# Antibody Fv substitutions against a glutaredoxin domain-containing protein

Target, glutaredoxin domain-containing protein: MKKLVKFEQPGCTPCAMVSNYLKEELNVPHESVDVTVHPEFAAHYELASVPTVLLLEVAKQEDVIGEELGRSIKFNPEELDELVEKLRS

Starting Fv, with heavy (HC) and light (LC) chains each numbered sequentially: VH: EVQLVQSGAEVKKPGSSVKVSCKASGGTFSTLTISWVRQAPGQGLEWMGVIFVINGKTNYAQKFQGRVTITADESTSTAYMELSSLRSEDTAVYYCARGGNENDYLSGLFYWGQGTLVTVSS VL: NFMLTQPHSVSESPGKTVTISCTRSSGSVSRYYYQWYQQRPGSAPTTVIYDDDKRPSGVPDRFSGSIDSSSNSASLTISGLKTEDEADYYCQSHDDSRRTLVFGGGTKLTVL

A model of the two together, with the target as the first chain:
């Protein structure tokens, strides 16, 4: 199953902008993961920055480890639109 | 406070290896990324590679792939960089640097060691 | 694989403004973050700008960073130049995964 996961940290203004865009403009759910609590996921995906949104293929709904199908870095509406198109296709 | 203290200067012969240490204090070592950056005399900064301490995952610049090994020892809060098959052009100051700060955990190289001079001469 | 190109040297008088460019060879400049480091002779680098335009605590507000998509470059601007600003300046960026960090070639700033 496909899901969106947003990697973030406390005090990250662009992280909030991404969540707002996904909710208000694209009307899609996403999971948020704090990389300061879960540095193992930052290492696993070799994250460059926060926010980073991954479109994942996972075995179970609660999983955060899965196959990366796409990535959006910073607050980038065009990339977020593309990830959601892939989620829905 | 976050500090990175490196091992002392070394003089090496061509064809040998060097292993430079970088002891971290202040903060939680397991959550760090540690990069190694070198600077030849009169030259610019050159990124060599990084380790994610939490799981030991490494990434190396292609120029150094096969010659560099970056490791970390959580029990001593120390990262290591070993460069093998040394040549005279490897003469440089070698820095360790910690990624991230309190405002962006993944951004940049904010805390730098004092540097370790490695001289390769016959 | 990408490169960051900086001017080799720049100079300007005290009190004036200087801008140092950092041109990315591939990929859109706006997709990635840029850091700027100051290095004085005999010292390790220190961060003056991170995440394109943010200043660490203790860095004066006369240091600023910006992104220009039309030239595919990041820039460091130093206004109100002081003689203590004389140093080497490096930009740095990354690829999609932080698997590769890349420094620009460096710029020697002379204040005279």
């Amino acid at each position: 199953m496909k899901k969106l996961v947003k990697f973030e940290q406390p005090g990250c203004t662009p992280c909030a902008m991404v969540s707002n865009y996904l909710k208000e403009e694209l009307n899609v759910p996403h999971e948020s993961v704090d990389v300061t609590v879960h540095p193992e996921f930052a290492a696993h995906y070799e994250l460059a920055s926060v926010p980073t949104v991954l479109l994942l293929e996972v075995a179970k709904q609660e999983d955060v480890i899965g196959e990366e199908l796409g990535r959006s870095i910073k607050f980038n509406p065009e990339e977020l639109d593309e990830l959601v198109e892939k989620l829905r296709s | 406070e976050v500090q990175l203290v490196q091992s002392g200067a070394e003089v090496k012969k061509p064809g040998s290896s060097v292993k430079v240490s970088c002891k971290a204090s202040g903060g939680t070592f397991s959550t760090l990324t540690i990069s190694w950056v070198r600077q030849a005399p009169g030259q610019g900064l050159e990124w060599m590679g990084v380790i994610f301490v939490i799981n030991g995952k490494t990434n190396y610049a292609q120029k150094f792939q096969g010659r560099v090994t970056i490791t970390a020892d959580e029990s001593t809060s120390t990262a290591y960089m070993e460069l093998s098959s040394l040549r005279s052009e490897d003469t440089a100051v070698y820095y360790c640097a910690r990624g991230g700060n309190e405002n962006d955990y993944l951004s940049g190289l904010f805390y730098w060691g004092q540097g370790t001079l490695v001289t390769v001469s016959s | 694989n990408f490169m960051l190109t900086q001017p080799h040297s720049v100079s300007e008088s005290p009190g004036k403004t200087v801008t140092i460019s950092c041109t990315r060879s591939s990929g859109s400049v706006s997709r990635y973050y840029y850091q700027w480091y100051q290095q004085r002779p005999g010292s390790a680098p220190t961060t003056v700008i991170y995440d394109d335009d943010k200043r660490p605590s203790g860095v004066p507000d006369r240091f600023s960073g910006s992104i220009d998509s039309s030239s595919n470059s990041a820039s460091l601007t130093i206004s109100g130049l002081k003689t203590e600003d004389e140093a080497d300046y490096y930009c740095q960026s990354h690829d999609d995964s932080r698997r590769t960090l890349v420094f620009g070639g460096g710029t020697k700033l002379t204040v005279l």

All structures and binding outcomes here were computed rather than measured.

## Round 1

Grafting LC S30G, R98G and R99T onto the starting design greatly loosened its predicted grip. LC R99 had formed a salt bridge with target E46, which threonine cannot do. The variant could not be placed reliably, so the cause remained uncertain.

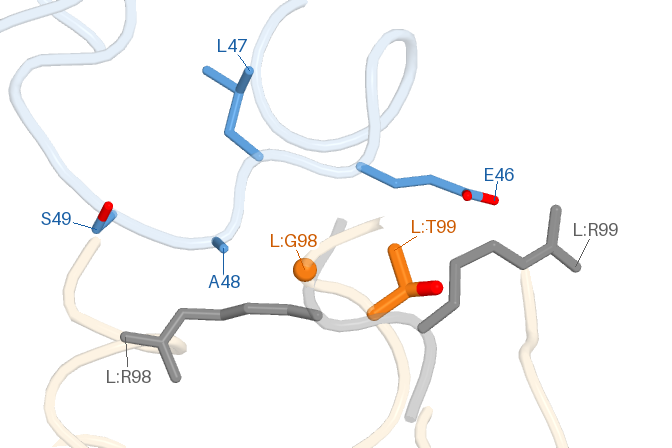
LC R98G and R99T on the earlier pose near target E46 to S49, with old side chains gray, new ones orange and target residues blue. Only one of the repeated predictions is pictured each time, with dashes for its possible hydrogen bonds; some don't hold up in repeat predictions, and the text doesn't count them.

## Round 2

This round looked at HC N103L, HC L106Q and LC Y33D, and the prediction was much weaker binding. HC L106 had rested against target L47 to S49, and LC Y33 against target S49 and K74. No dependable pose emerged; polar replacements may have spoiled that packing.

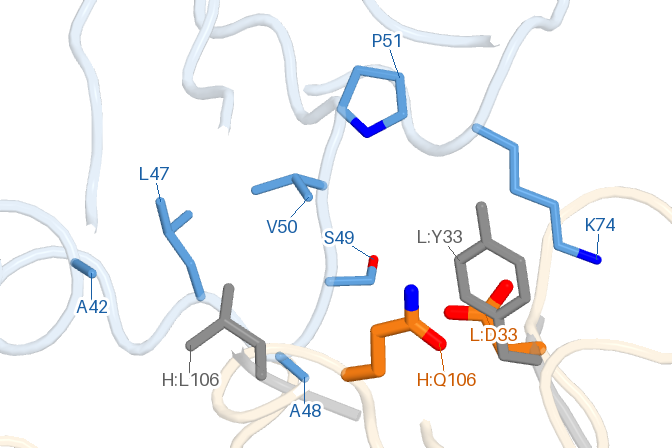
HC L106Q and LC Y33D near target L47 to P51 and K74.

## Round 3

Scoring HC F52I and L106G suggested far poorer binding. The ring of HC F52 had covered target A43 and E46, and glycine left HC 106 without a side chain. Lost nonpolar surface might explain why the complex was poorly defined.

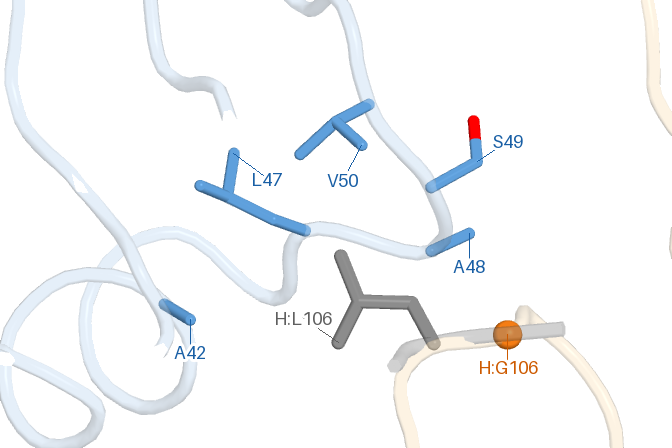
HC L106G near target A42 and L47 to V50.

## Round 4

Adding HC F52H, HC E102Y and LC S97G sharply weakened the modelled hold. Of the original residues, only HC F52 had made substantial contact, making the more polar histidine a suspect, though no trustworthy pose was available to check.

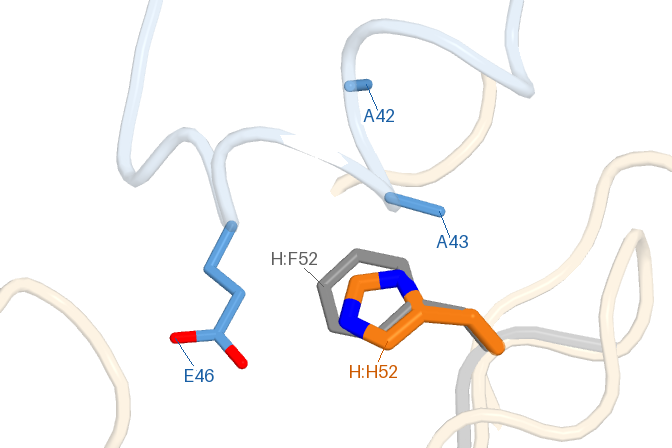
HC F52H on the earlier pose near target A42, A43 and E46.

## Round 5

For LC Y32H and Y33F, the predicted call was roughly unchanged binding. LC F33 still lay against target K74, but LC H32 lost the backbone hydrogen bond to it. The tyrosine hydroxyl at LC 33 therefore seemed dispensable here. The starting sequence remained the working design.

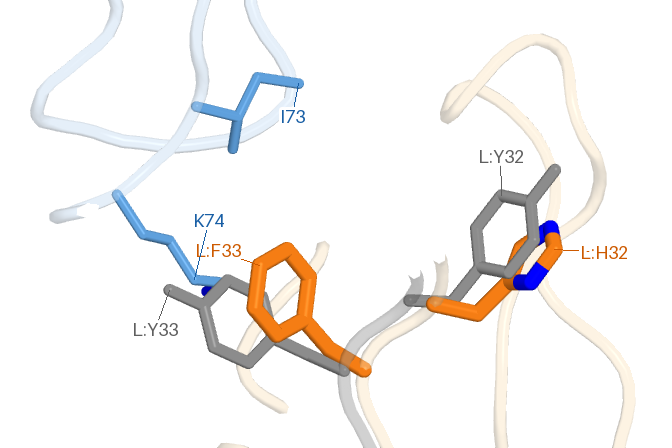
LC Y32H and Y33F near target I73 and K74, with the old binder overlaid on the new pose.

## Round 6

Scoring HC F52V and LC Y33D pointed to much poorer predicted binding. Both substitutions removed aromatic rings that had lain against the target. That loss was a plausible cause, but no convincing pose resulted.

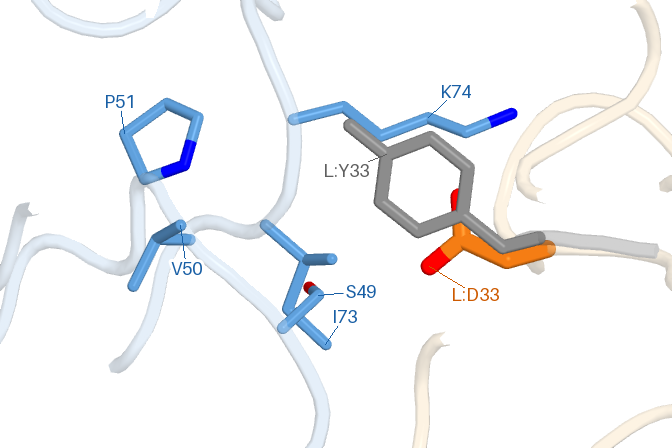
LC Y33D on the earlier pose near target S49 and K74.

## Round 7

Grafting on HC Y105L and L106W greatly improved the predicted grip, and both were kept. HC Y105 had contacted target Q9 and T36; leucine instead settled along target L47 to V50, a largely nonpolar loop that probably suited it. HC W106 hydrogen-bonded to the backbone of target E46 to A48, and HC S107 gained bonds to target A48.

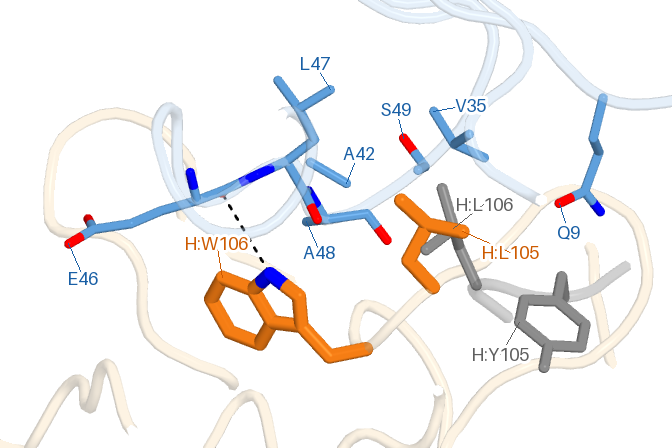
HC Y105L and L106W near target Q9 and E46 to S49, with the old binder overlaid on the new pose.

## Round 8

Next came HC T31R, D104F and G108Y, predicted to enhance binding and all carried forward. HC R31 bonded to the backbone of target T36 and leaned on P39, which threonine had only grazed. HC F104 also reached target P39, whereas aspartate had lacked a steady partner. Covering this nonpolar proline may have helped. HC 108 made no consistent contact before or after.

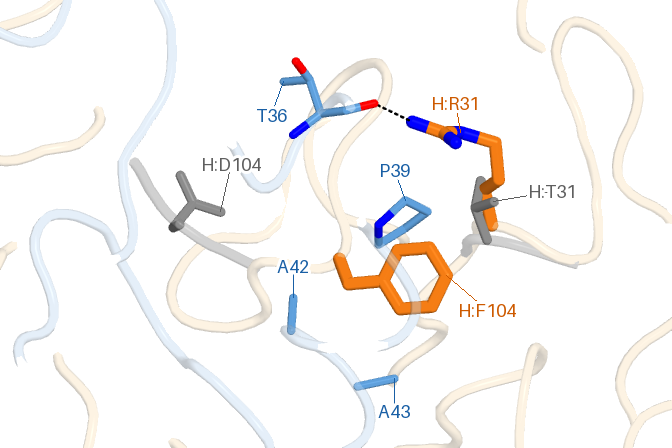
HC T31R and D104F near target T36 and P39, with the old binder overlaid on the new pose.

## Round 9

Scoring HC E102S, HC L105N and LC Y32W suggested poorer binding than the working design. HC S102 gained a hydrogen bond to target Q9, and LC W32 met target I73. However, HC N105 only brushed the loop that leucine had covered, a loss that probably outweighed those gains.

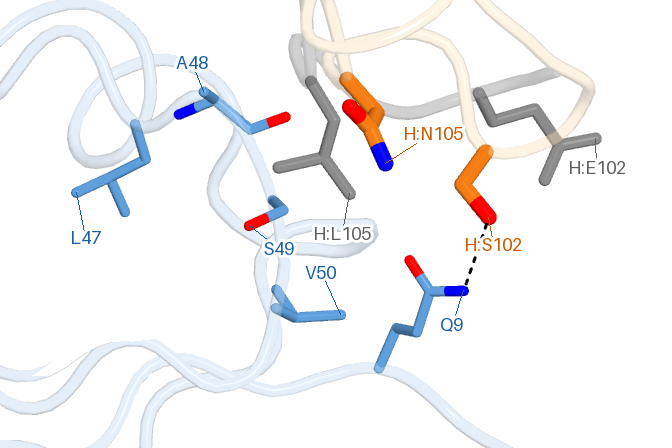
HC E102S and L105N near target Q9 and L47 to V50.

## Round 10

Introducing HC F104R, HC W106G and LC R99T severely loosened the computed grip. The replaced side chains had touched target P39, L47 and E46, respectively. With no reliable pose, their contributions could not be separated.

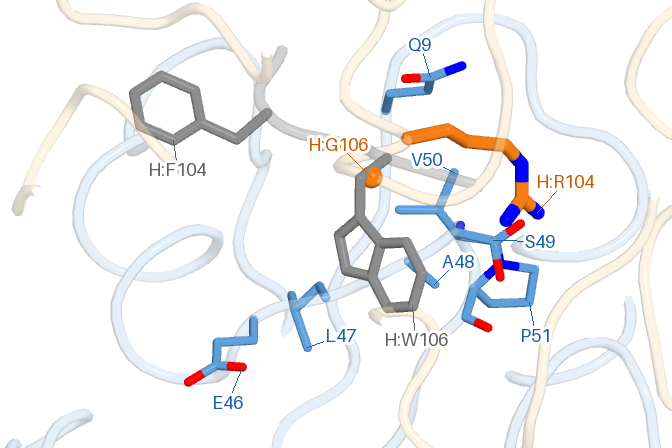
HC F104R and W106G on the earlier pose near target Q9 and E46 to P51.

## Round 11

For HC R31N and W106L, the prediction was stronger binding, and both entered the working design. HC N31 stayed against target P39 without the bond to T36. HC L106 paired its backbone with that of target L47 and rested on A48. HC F52 gained target A42 and HC L105 gained target V35, so the smaller side chains may have allowed closer seating. LC R99 lost its salt bridge with target E46.

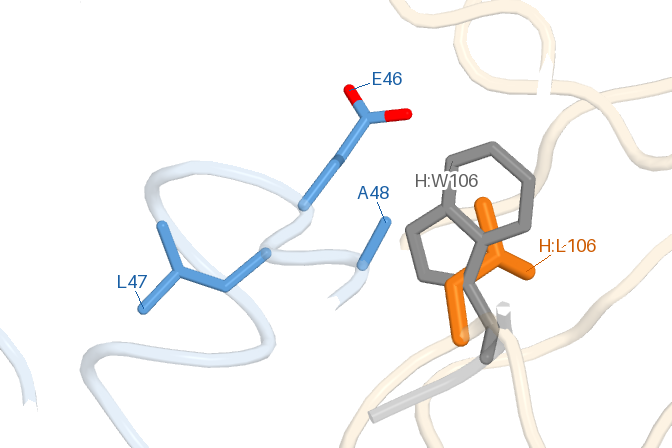
HC W106L near target E46, L47 and A48.

## Round 12

Scoring HC F104V, HC L105Y and LC S30G suggested far weaker binding. HC V104 traded target T36 for V35, while HC Y105 kept leucine's contacts and bonded to target Q9. LC G30 retained its backbone bond to target K74. HC F52 lost target A42 and LC R99 lost target Y45, but the contacts did not readily explain so large a drop.

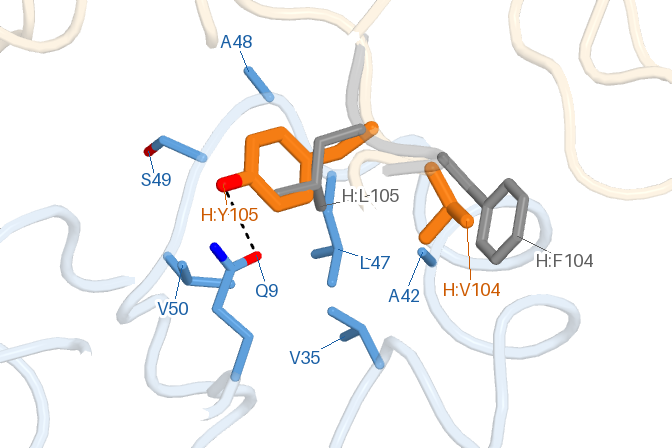
HC F104V and L105Y near target Q9, V35 and L47 to V50.

## Round 13

Grafting HC E102L and LC R99T onto the working design greatly weakened its predicted hold. LC R99 had bonded to the backbone of target Y45 and paired with E68; the short, neutral threonine reached only target E46. HC 102 stayed marginal, so losing arginine was the likelier cause.

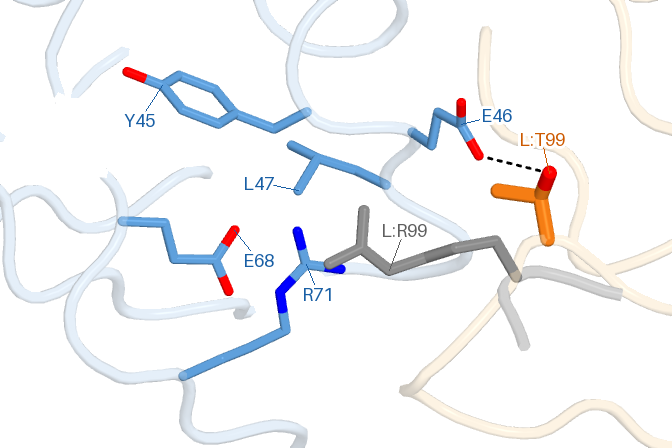
LC R99T near target Y45, E46, E68 and R71.

## Round 14

This round examined HC Y108D, LC Y32T and LC Y33L, with a predicted call of reduced binding. LC T32 lost the backbone bond to target K74. LC L33 kept its packing but lacked tyrosine's bond to the backbone of target V50, and HC D108 had no steady partner. Several small losses may have added up.

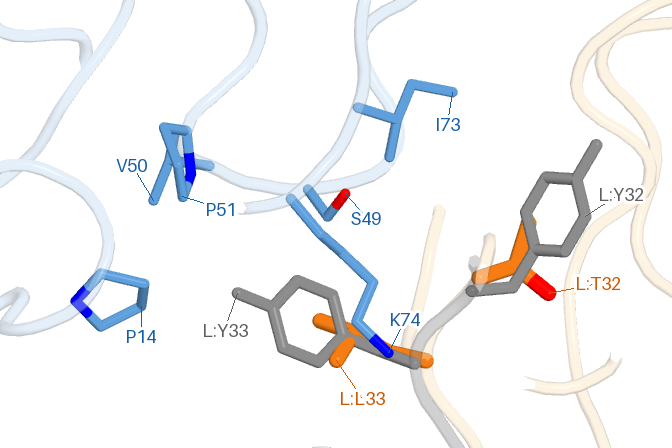
LC Y32T and Y33L near target S49, V50 and K74.

## Round 15

Scoring HC L105D and LC Y32W suggested much poorer binding. HC D105 kept only target S49, abandoning V35, L47, A48 and V50, where burying a charge would probably be costly. As in round 9, LC W32 reached target I73 without rescuing the variant.

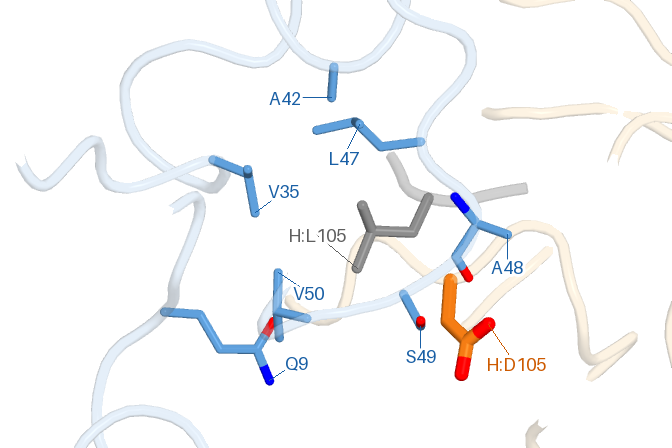
HC L105D near target V35 and L47 to V50.

## Round 16

Adding HC L106Y and LC R99K loosened the modelled grip. HC Y106 spread over target E46 to A48 but lost the backbone bond to L47. LC K99 stayed near the like-charged target R71 while losing target Y45 and E68, hinting that charge alone could not replace arginine's reach and hydrogen bonding.

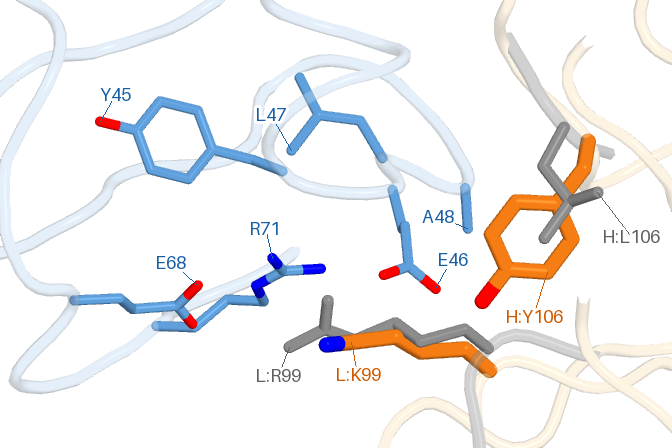
HC L106Y and LC R99K near target Y45 to A48, E68 and R71.

## Round 17

For HC N55Y and LC R99G, the prediction was greatly reduced binding. Where asparagine had only skimmed the target, HC Y55 engaged target E40 and A43. LC G99 kept none of arginine's contacts, and HC N31, F52 and I54 each lost some packing, apparently outweighing that gain.

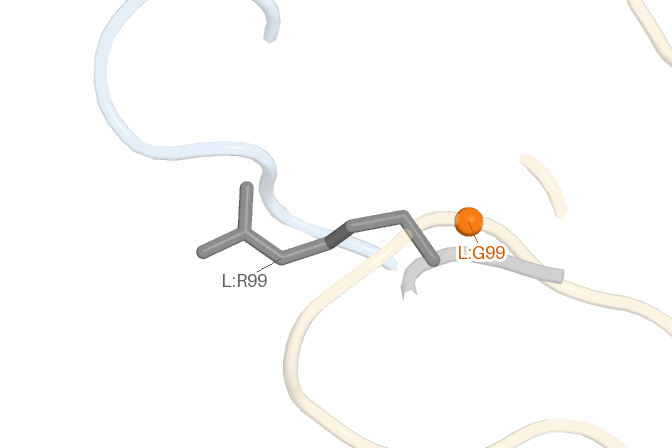
LC R99G, with the old binder overlaid on the new pose and no target residue near enough to draw.

## Final design

The round 11 design was the best overall, with far better predicted binding than the start. Its net substitutions were HC T31N, D104F, Y105L and G108Y, with HC 106 back at leucine.

Final sequence: VH: EVQLVQSGAEVKKPGSSVKVSCKASGGTFSNLTISWVRQAPGQGLEWMGVIFVINGKTNYAQKFQGRVTITADESTSTAYMELSSLRSEDTAVYYCARGGNENFLLSYLFYWGQGTLVTVSS VL: NFMLTQPHSVSESPGKTVTISCTRSSGSVSRYYYQWYQQRPGSAPTTVIYDDDKRPSGVPDRFSGSIDSSSNSASLTISGLKTEDEADYYCQSHDDSRRTLVFGGGTKLTVL

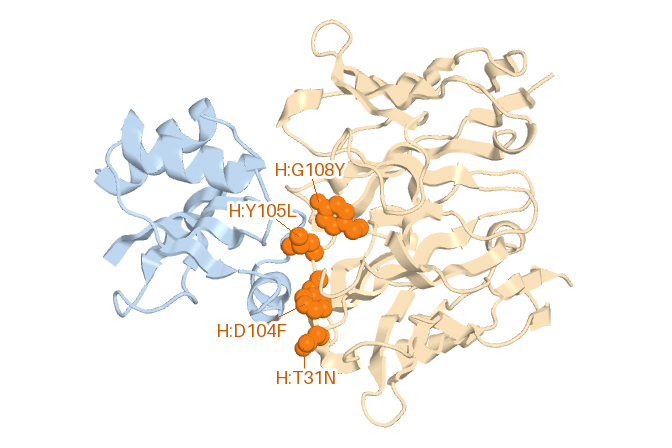
The final complex, with the target pale blue, the binder pale orange and changed side chains as orange spheres.

## What the predictions favored

The predictions favored a hydrophobic HC CDR3: phenylalanine at HC 104 over target T36 and P39, leucine at HC 105 against target V35 and L47 to V50, and HC L106 and S107 pairing with the backbone of target L47 and A48. Beside these, they favored aromatic rings at HC 52 and LC 33, and arginine at LC 99, reaching target Y45, E46 and E68.

Salt bridges from HC K57 and LC R31, D52 and D96 to target E46, E79, K74 and R71, respectively, were present, but those positions were never varied.

Choices to avoid were asparagine, aspartate or tyrosine at HC 105, glycine or glutamine at HC 106, a nonaromatic residue at LC 33, and replacing HC F52 or LC R99. Every round combined substitutions, so these preferences for single positions remained inferences.